A valine stood out on the target, paired with a second valine in a small greasy loop between aspartates. The target was a DUF4390 domain-containing protein from Candidatus Cloacimonadota, possibly just one domain of it, and the binder was a 69-residue minibinder.

Target sequence: MLEALSKQITTLVIAAGSLFSSHVTPIFDNCSYRLQDDVLVFSGRIVNCYTKDIEQIMQSGQQILLEFTYRIHEQGSEIPLHVNSETHSIKYDVVDRFFTIDKTEERENFIFLDFNEAKQHFILLENLNIQHIDFFEEGREYFFEVTASLHPVYLEEMEKNIELMKYWNNKPATYRSPAFSLHDLES

Starting binder: MSEEERKAELEVIKAELLSIVDAFFNSIIDFLDSERPKLKGEGAPANRRTYEKVVKINMIISVGIRALQ

Backbone model:
């Protein structure tokens, strides 16, 4: 049974070697930043980021990784003063039918039975630590950027990658803060 | 071959492919339902890994097939 089914699946994979039918351009939404306990923190979520195909892959049991990269710049400089990243993962247990989400910035995992709740949590950043206030010097202006992108999915059984960013038109979601000074943060 | 003849051939192929996809999904649903008892009994670890692979491959292939539409 399983061997015959595997052969049928392999045949269809050969036929399917190609195109993604729908694309979205995700953006950050509900973004804010503030000083919390002497740390500049950022909150936001990604909207317009799920296609039917992404959702089906999410429910396949294949782990999906979302990487948030954040950079601090002095105003007028193309070279960041600081770069760091955090990762959200989601994986569906197809046998026991629950989602596990891990977030490196929170050092916790989260369990959801409901797919819609899992989807909303997976793309949510709450109080991401950007940098301690002591990093910023008086008399200078700064901005930070946060970008989000999906890692490719490696299918070991086929030795092939699926480039999930194609569903996002190869454009990471990006938030850029307004310019700010140390004084602005402390007000 | 005329433009209309080419379009007619493409529609036939599309219908056949969609029919194969529908039959395959229904077969997979029936298979998955029949295999679930084996995942929770004796010998479960190996059967569980096989089940997980089959589900993953099937759902990802279905994504590729839909992309052809």
């Amino acid at each position: 049974m399983l061997e015959a089914l595997s052969k049928q699946i392999t045949t269809l994979v050969i036929a399917a070697g190609s195109l993604f039918s729908s694309h979205v351009t995700p953006i950050f939404d509900n973004c804010s930043y503030r000083l919390q306990d002497d740390v500049l923190v950022f909150s936001g979520r990604i909207v317009n980021c799920y296609t039917k195909d992404i959702e089906q892959i999410m429910q396949s049991g294949q782990q999906i990784l979302l990487e948030f990269t954040y950079r601090i710049h002095e105003q007028g400089s193309e070279i960041p003063l600081h770069v760091n990243s955090e990762t959200h993962s989601i994986k569906y247990d197809v046998v026991d039918r629950f989602f596990t989400i891990d977030k490196t910035e929170e050092r916790e995992n989260f369990i959801f039975l409901d797919f819609n709740e899992a989807k909303q949590h997976f793309i949510l950043l709450e109080n991401l630590n950007i940098q301690h206030i002591d990093f910023f010097e008086e008399g200078r202006e700064y901005f930070f950027e946060v970008t989000a992108s999906l890692h490719p999915v490696y299918l070991e059984e086929m030795e092939k990658n699926i480039e999930l960013m194609k569903y996002w038109n190869n454009k990471p979601a990006t938030y850029r803060s307004p310019a700010f000074s140390l004084h602005d943060l402390e007000s | 071959m005329s433009e209309e003849e080419r379009k007619a051939e493409l529609e036939v192929i599309k219908a056949e492919l969609l029919s194969i996809v529908d039959a395959f999904f229904n077969s997979i649903i029936d298979f998955l339902d029949s295999e679930r008892p084996k995942l929770k009994g004796e010998g479960a670890p190996a059967n569980r890994r096989t089940y997980e692979k089959v589900v993953k491959i099937n759902m990802i292939i279905s994504v590729g097939i839909r992309a052809l539409q």

Every structure and effect reported here came from computational prediction, and none was measured.

## Candidate 1: K53E and V55N

The double swap K53E and V55N gave a weaker predicted binder than the starting design. On binder helix 2, V55 had rested against the target's V94, while K53 only grazed its E157. The variant could not be placed reliably. A polar amide beside the valine, or an acid near the glutamate, could each have been responsible.

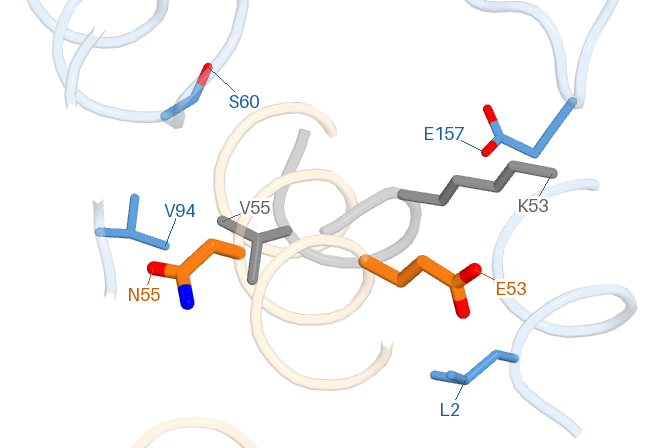
Swaps V55N and K53E, with old side chains in gray, new ones in orange and target residues L2, S60, V94 and E157 in blue. Each close-up shows one of several predicted models, with close polar atoms joined by dashes; the description keeps to bonds found in a majority of the models.

## Candidate 2: V55L and I61R

With V55L and I61R introduced on helix 2, predicted affinity held about steady, and neither was kept. Leucine preserved the nonpolar contact with target V94. Arginine gave up the packing of I61 against target I9 and V13, and the binder shifted, bringing its M59 onto target I57. The I61 contacts therefore seemed dispensable, although compensation was possible.

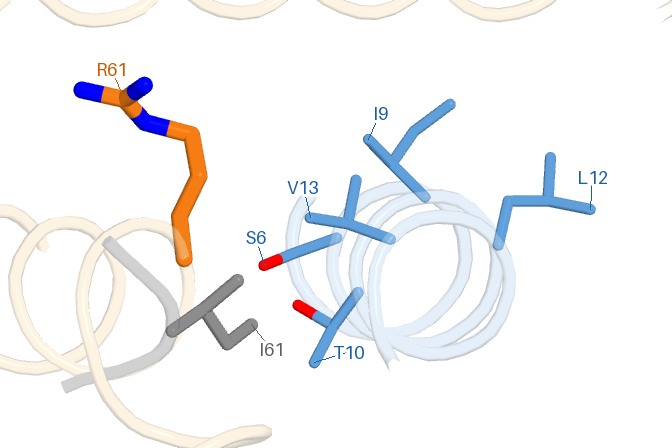
Swap I61R with target residues I9, L12 and V13.

## Candidate 3: R36N and K56Y

The variant carrying R36N and K56Y was predicted to bind less tightly than the starting design. On helix 1, R36 had hydrogen-bonded to the backbone of target V95. On helix 2, K56 had formed a salt bridge with target E157 and a hydrogen bond with Q62. No dependable pose emerged, so loss of the charge pair remained only a plausible cause.

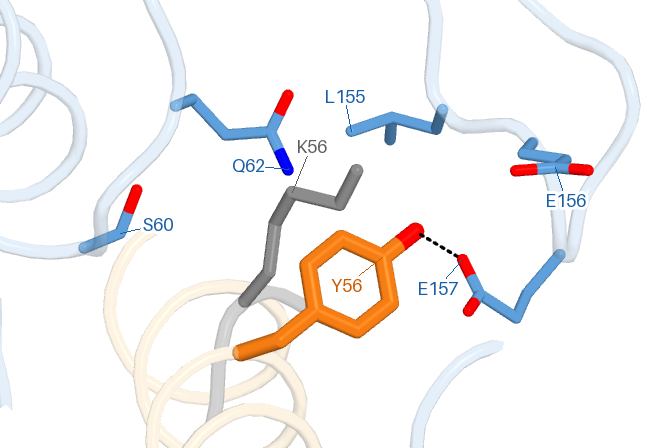
Swap K56Y with target residues S60, Q62 and E157.

## Candidate 4: I65V

The computed effect of I65V on binding was neutral. I65, late in helix 2, had only brushed target A16, and the shorter valine found no lasting partner. Binder F24 also left target L12 at no evident cost. The swap was not adopted.

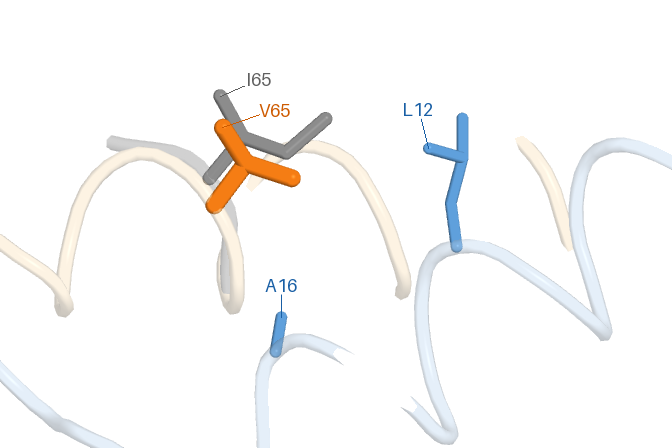
Swap I65V with target residues L12 and A16.

## Candidate 5: S62D

Against the starting design, S62D likely tied on predicted binding. The helix 2 serine had scarcely reached target Q56, whereas aspartate accepted a hydrogen bond from it. The binder also shifted, parting its F24 from target L12 and its T50 from target L2, which may have offset the new bond.

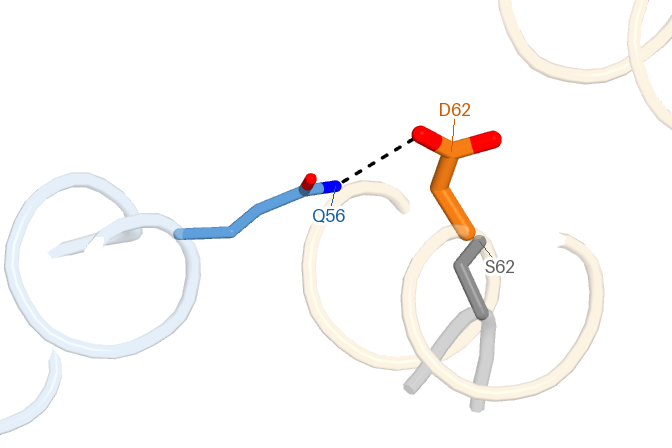
Swap S62D beside target residue Q56.

## Candidate 6: S62Y

S62Y did essentially nothing to modelled binding. Like serine, tyrosine only skimmed target Q56. Small, acidic and aromatic side chains had fared alike here, suggesting a tolerant position at the rim of the interface. The starting design remained the best design so far.

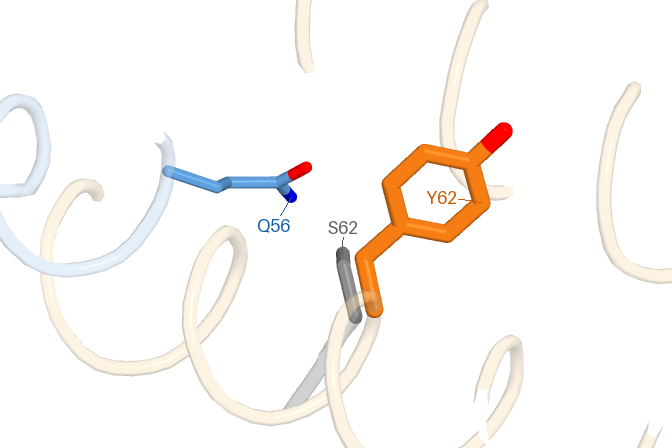
Swap S62Y beside target residue Q56.

## Candidate 7: N58Y and R66S

Together, N58Y and R66S on helix 2 made a stronger predicted binder, which became the best design so far. The contacts did not explain the gain. Position 58 had no stable target partner before or after. R66 had formed a salt bridge with target D53 and a hydrogen bond with Q56, whereas serine merely grazed target S21. Both swaps were carried forward, and neither could be credited alone.

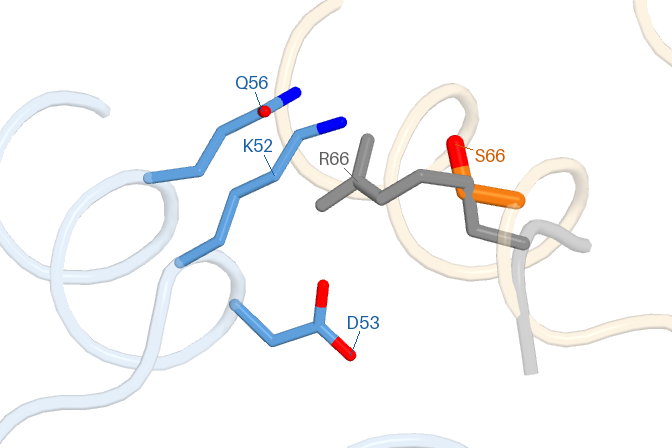
Swap R66S with target residues K52, D53 and Q56.

## Candidate 8: I60L

With I60L introduced into the new design, predicted affinity fell. I60, midway along helix 2, had been lying against target M158. Leucine instead met target I57, S60 and L155 in a shifted pose, while binder I61 lost target I9 and binder Q69 lost target L19. The side chains are isomers, so the difference probably lay in how their branching fitted the surface.

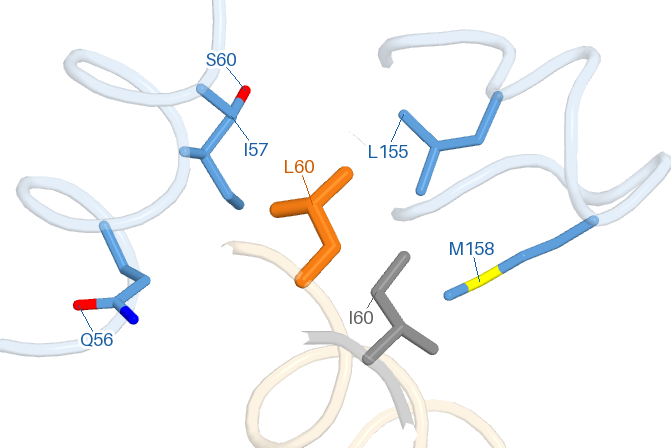
Swap I60L with target residues I57, S60, L155 and M158, the old binder overlaid on the new pose.

## Candidate 9: R36Y and I60L

The variant with R36Y and I60L was expected to bind less tightly than the best design so far. Tyrosine kept the hydrogen bond to the backbone of target V95, packed against that residue and hydrogen-bonded to D96. Leucine traded target M158 for L155. Elsewhere, binder L39 left target V95 and binder M59 left target Q56. I60L had already lost on its own, so the result showed only that R36Y did not rescue it.

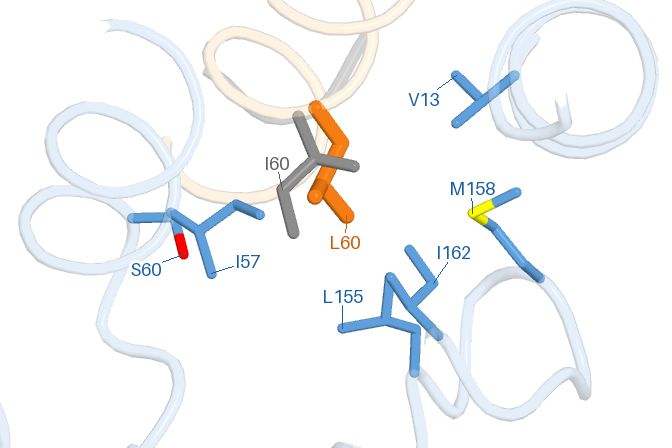
Swap I60L with target residues I57, S60, L155 and M158.

## Candidate 10: Y51K

The predicted effect of Y51K on binding was favorable, and it joined N58Y and R66S in the best design so far. Early in helix 2, tyrosine had leaned on target V94 and V95. Lysine stayed against V95 and hydrogen-bonded to the V94 backbone, despite the like charge of target R97 nearby.

The binder resettled, placing its A8, V12 and V55 against target I14, V13 and S60, respectively. Binder R36 lost its hydrogen bond to target V95 but also moved away from R97, and binder L39 left V95. The gain may have come from the backbone bond, the new seating or both.

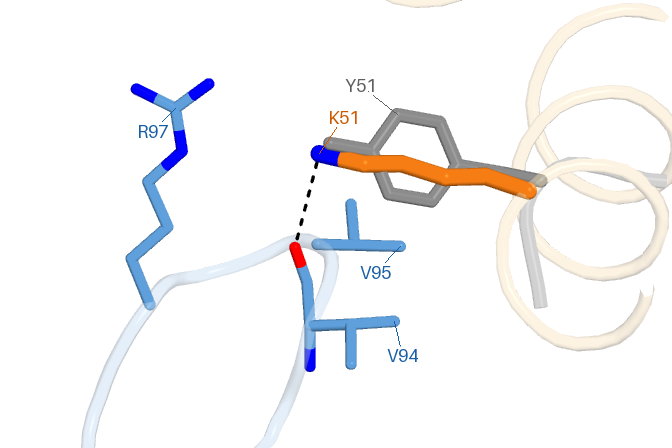
Swap Y51K with target residues V94, V95 and R97, the old binder overlaid on the new pose.

## Candidate 11: K56D

Against the best design so far, K56D lost on predicted binding by a wide margin. Lysine had lain along target Q62 and E157 and formed a salt bridge with the latter. With aspartate, the complex had no trustworthy arrangement. A short acid presumably turned attraction into repulsion, consistent with the earlier loss when K56Y, alongside R36N, removed the same positive charge.

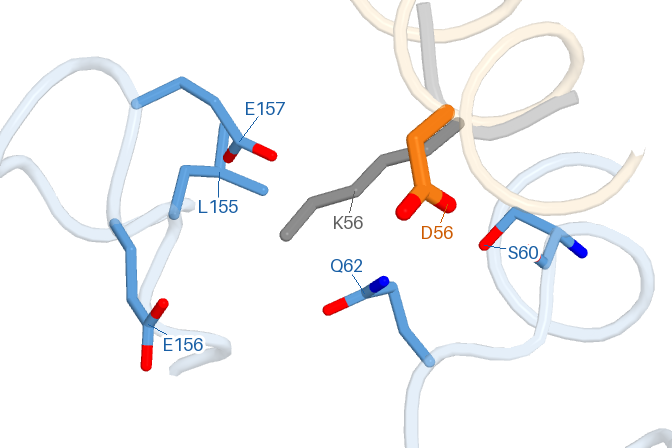
Swap K56D with target residues Q62, E156 and E157, the variant overlaid on the earlier design's pose.

## Candidate 12: R48K

R48K reduced modelled binding. Near the start of helix 2, arginine had formed salt bridges with target D93 and D96 while touching V95. Lysine retained only the valine contact, and the pose moved, pulling binder A8, V12 and R36 off their target partners. Charge alone was apparently insufficient, perhaps because a broad guanidinium group can span acids that a lone amine cannot.

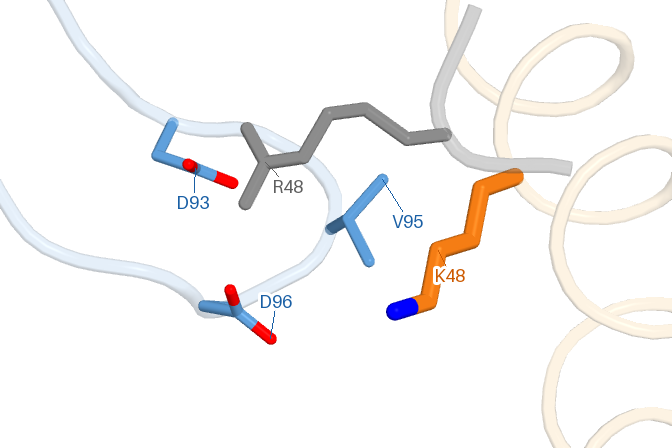
Swap R48K with target residues D93, V95 and D96.

## Candidate 13: E52V and V63D

The helix 2 pair E52V and V63D gave a far weaker predicted binder. E52 had sat against target V94, and V63 against target I57. The variant yielded no reliable pose. Putting a charge against I57 and near the target's acidic D53 seemed the likelier problem, but the swaps were never separated.

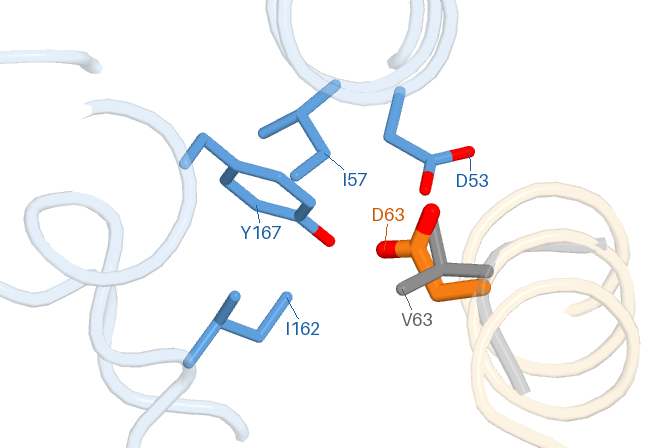
Swap V63D with target residues D53, I57, I162 and Y167, the variant overlaid on the earlier design's pose.

## Candidate 14: S66R

With S66R introduced, predicted affinity rose, and the swap was kept. In the best design so far, serine had hydrogen-bonded to target D53. The restored arginine formed a salt bridge with D53, packed along K52 and D53, and hydrogen-bonded to Q56, so its reach and charge plausibly explained the gain. Binder K51 also settled against target V94.

This hinted that N58Y had driven the improvement in candidate 7, although the intervening Y51K had changed the pose and left that uncertain.

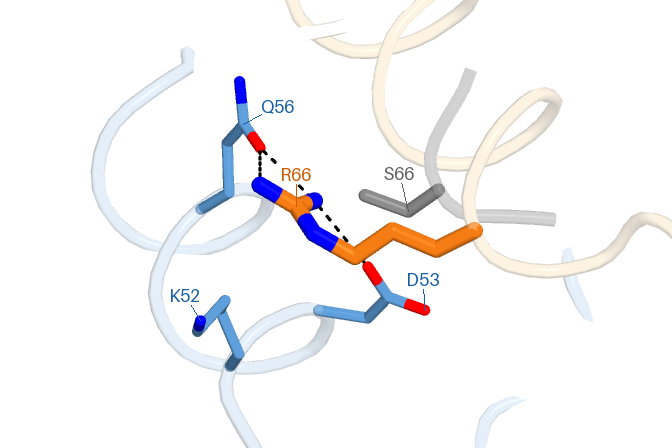
Swap S66R with target residues K52, D53 and Q56.

## Candidate 15: E16Q

The E16Q variant was predicted to bind about as tightly as the best design so far. Neither side chain at this helix 1 position engaged the target consistently, which was probably why removing the charge mattered little. The swap was left out.

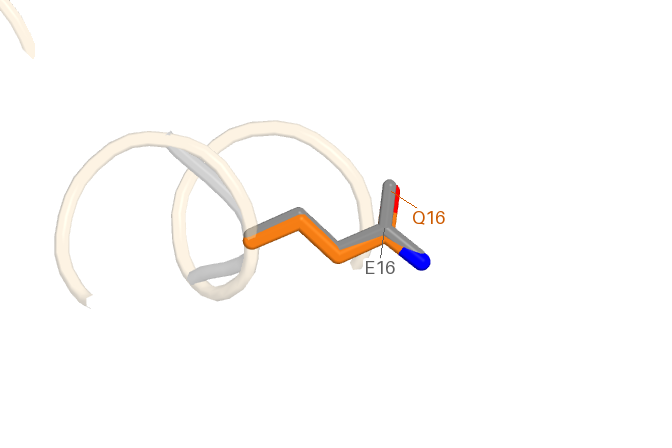
Swap E16Q, the old binder overlaid on the new pose, with no target residue near enough to draw.

## The final design and what the predictions favored

Candidate 14 was the best design overall, with far better predicted binding than the start and a confidently modelled interface. Because position 66 had returned to arginine, it differed from the start only by Y51K and N58Y.

Final binder: MSEEERKAELEVIKAELLSIVDAFFNSIIDFLDSERPKLKGEGAPANRRTKEKVVKIYMIISVGIRALQ

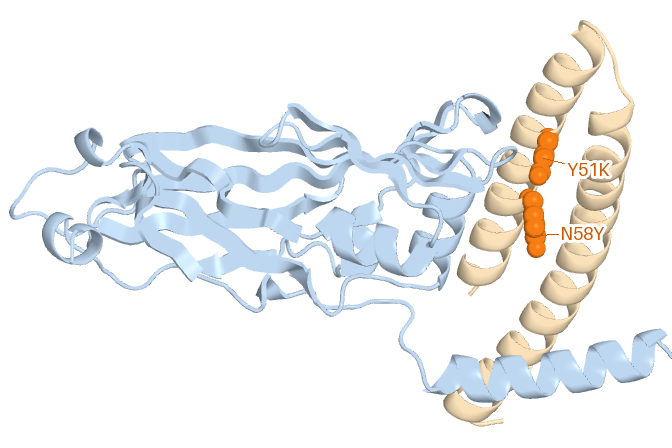
The whole final complex, with the target in pale blue, the binder in pale orange and side chains that differ from the start as orange spheres.

The predictions favored an interface carried by binder helix 2, with long basic side chains meeting the target's acids: R48 at D93 and D96, K56 at E157, and R66 at D53. At the target's valine loop, they preferred lysine to tyrosine at binder position 51, where it reached the V94 backbone. Y58 belonged to the favored combination, though no contact explained it.

Between the charged anchors, the modelled interface used nonpolar binder residues: V55 on target V94, M59 and V63 on target I57, and I60 on target L155. Binder positions 16, 62 and 65, and probably 61, tolerated the swaps tried. The predictions argued against an acid at 56, lysine at 48 and leucine at 60. Less certainly, because the evidence came from paired swaps, they also disfavored a polar residue at 55, tyrosine at 56 and an acid at 63.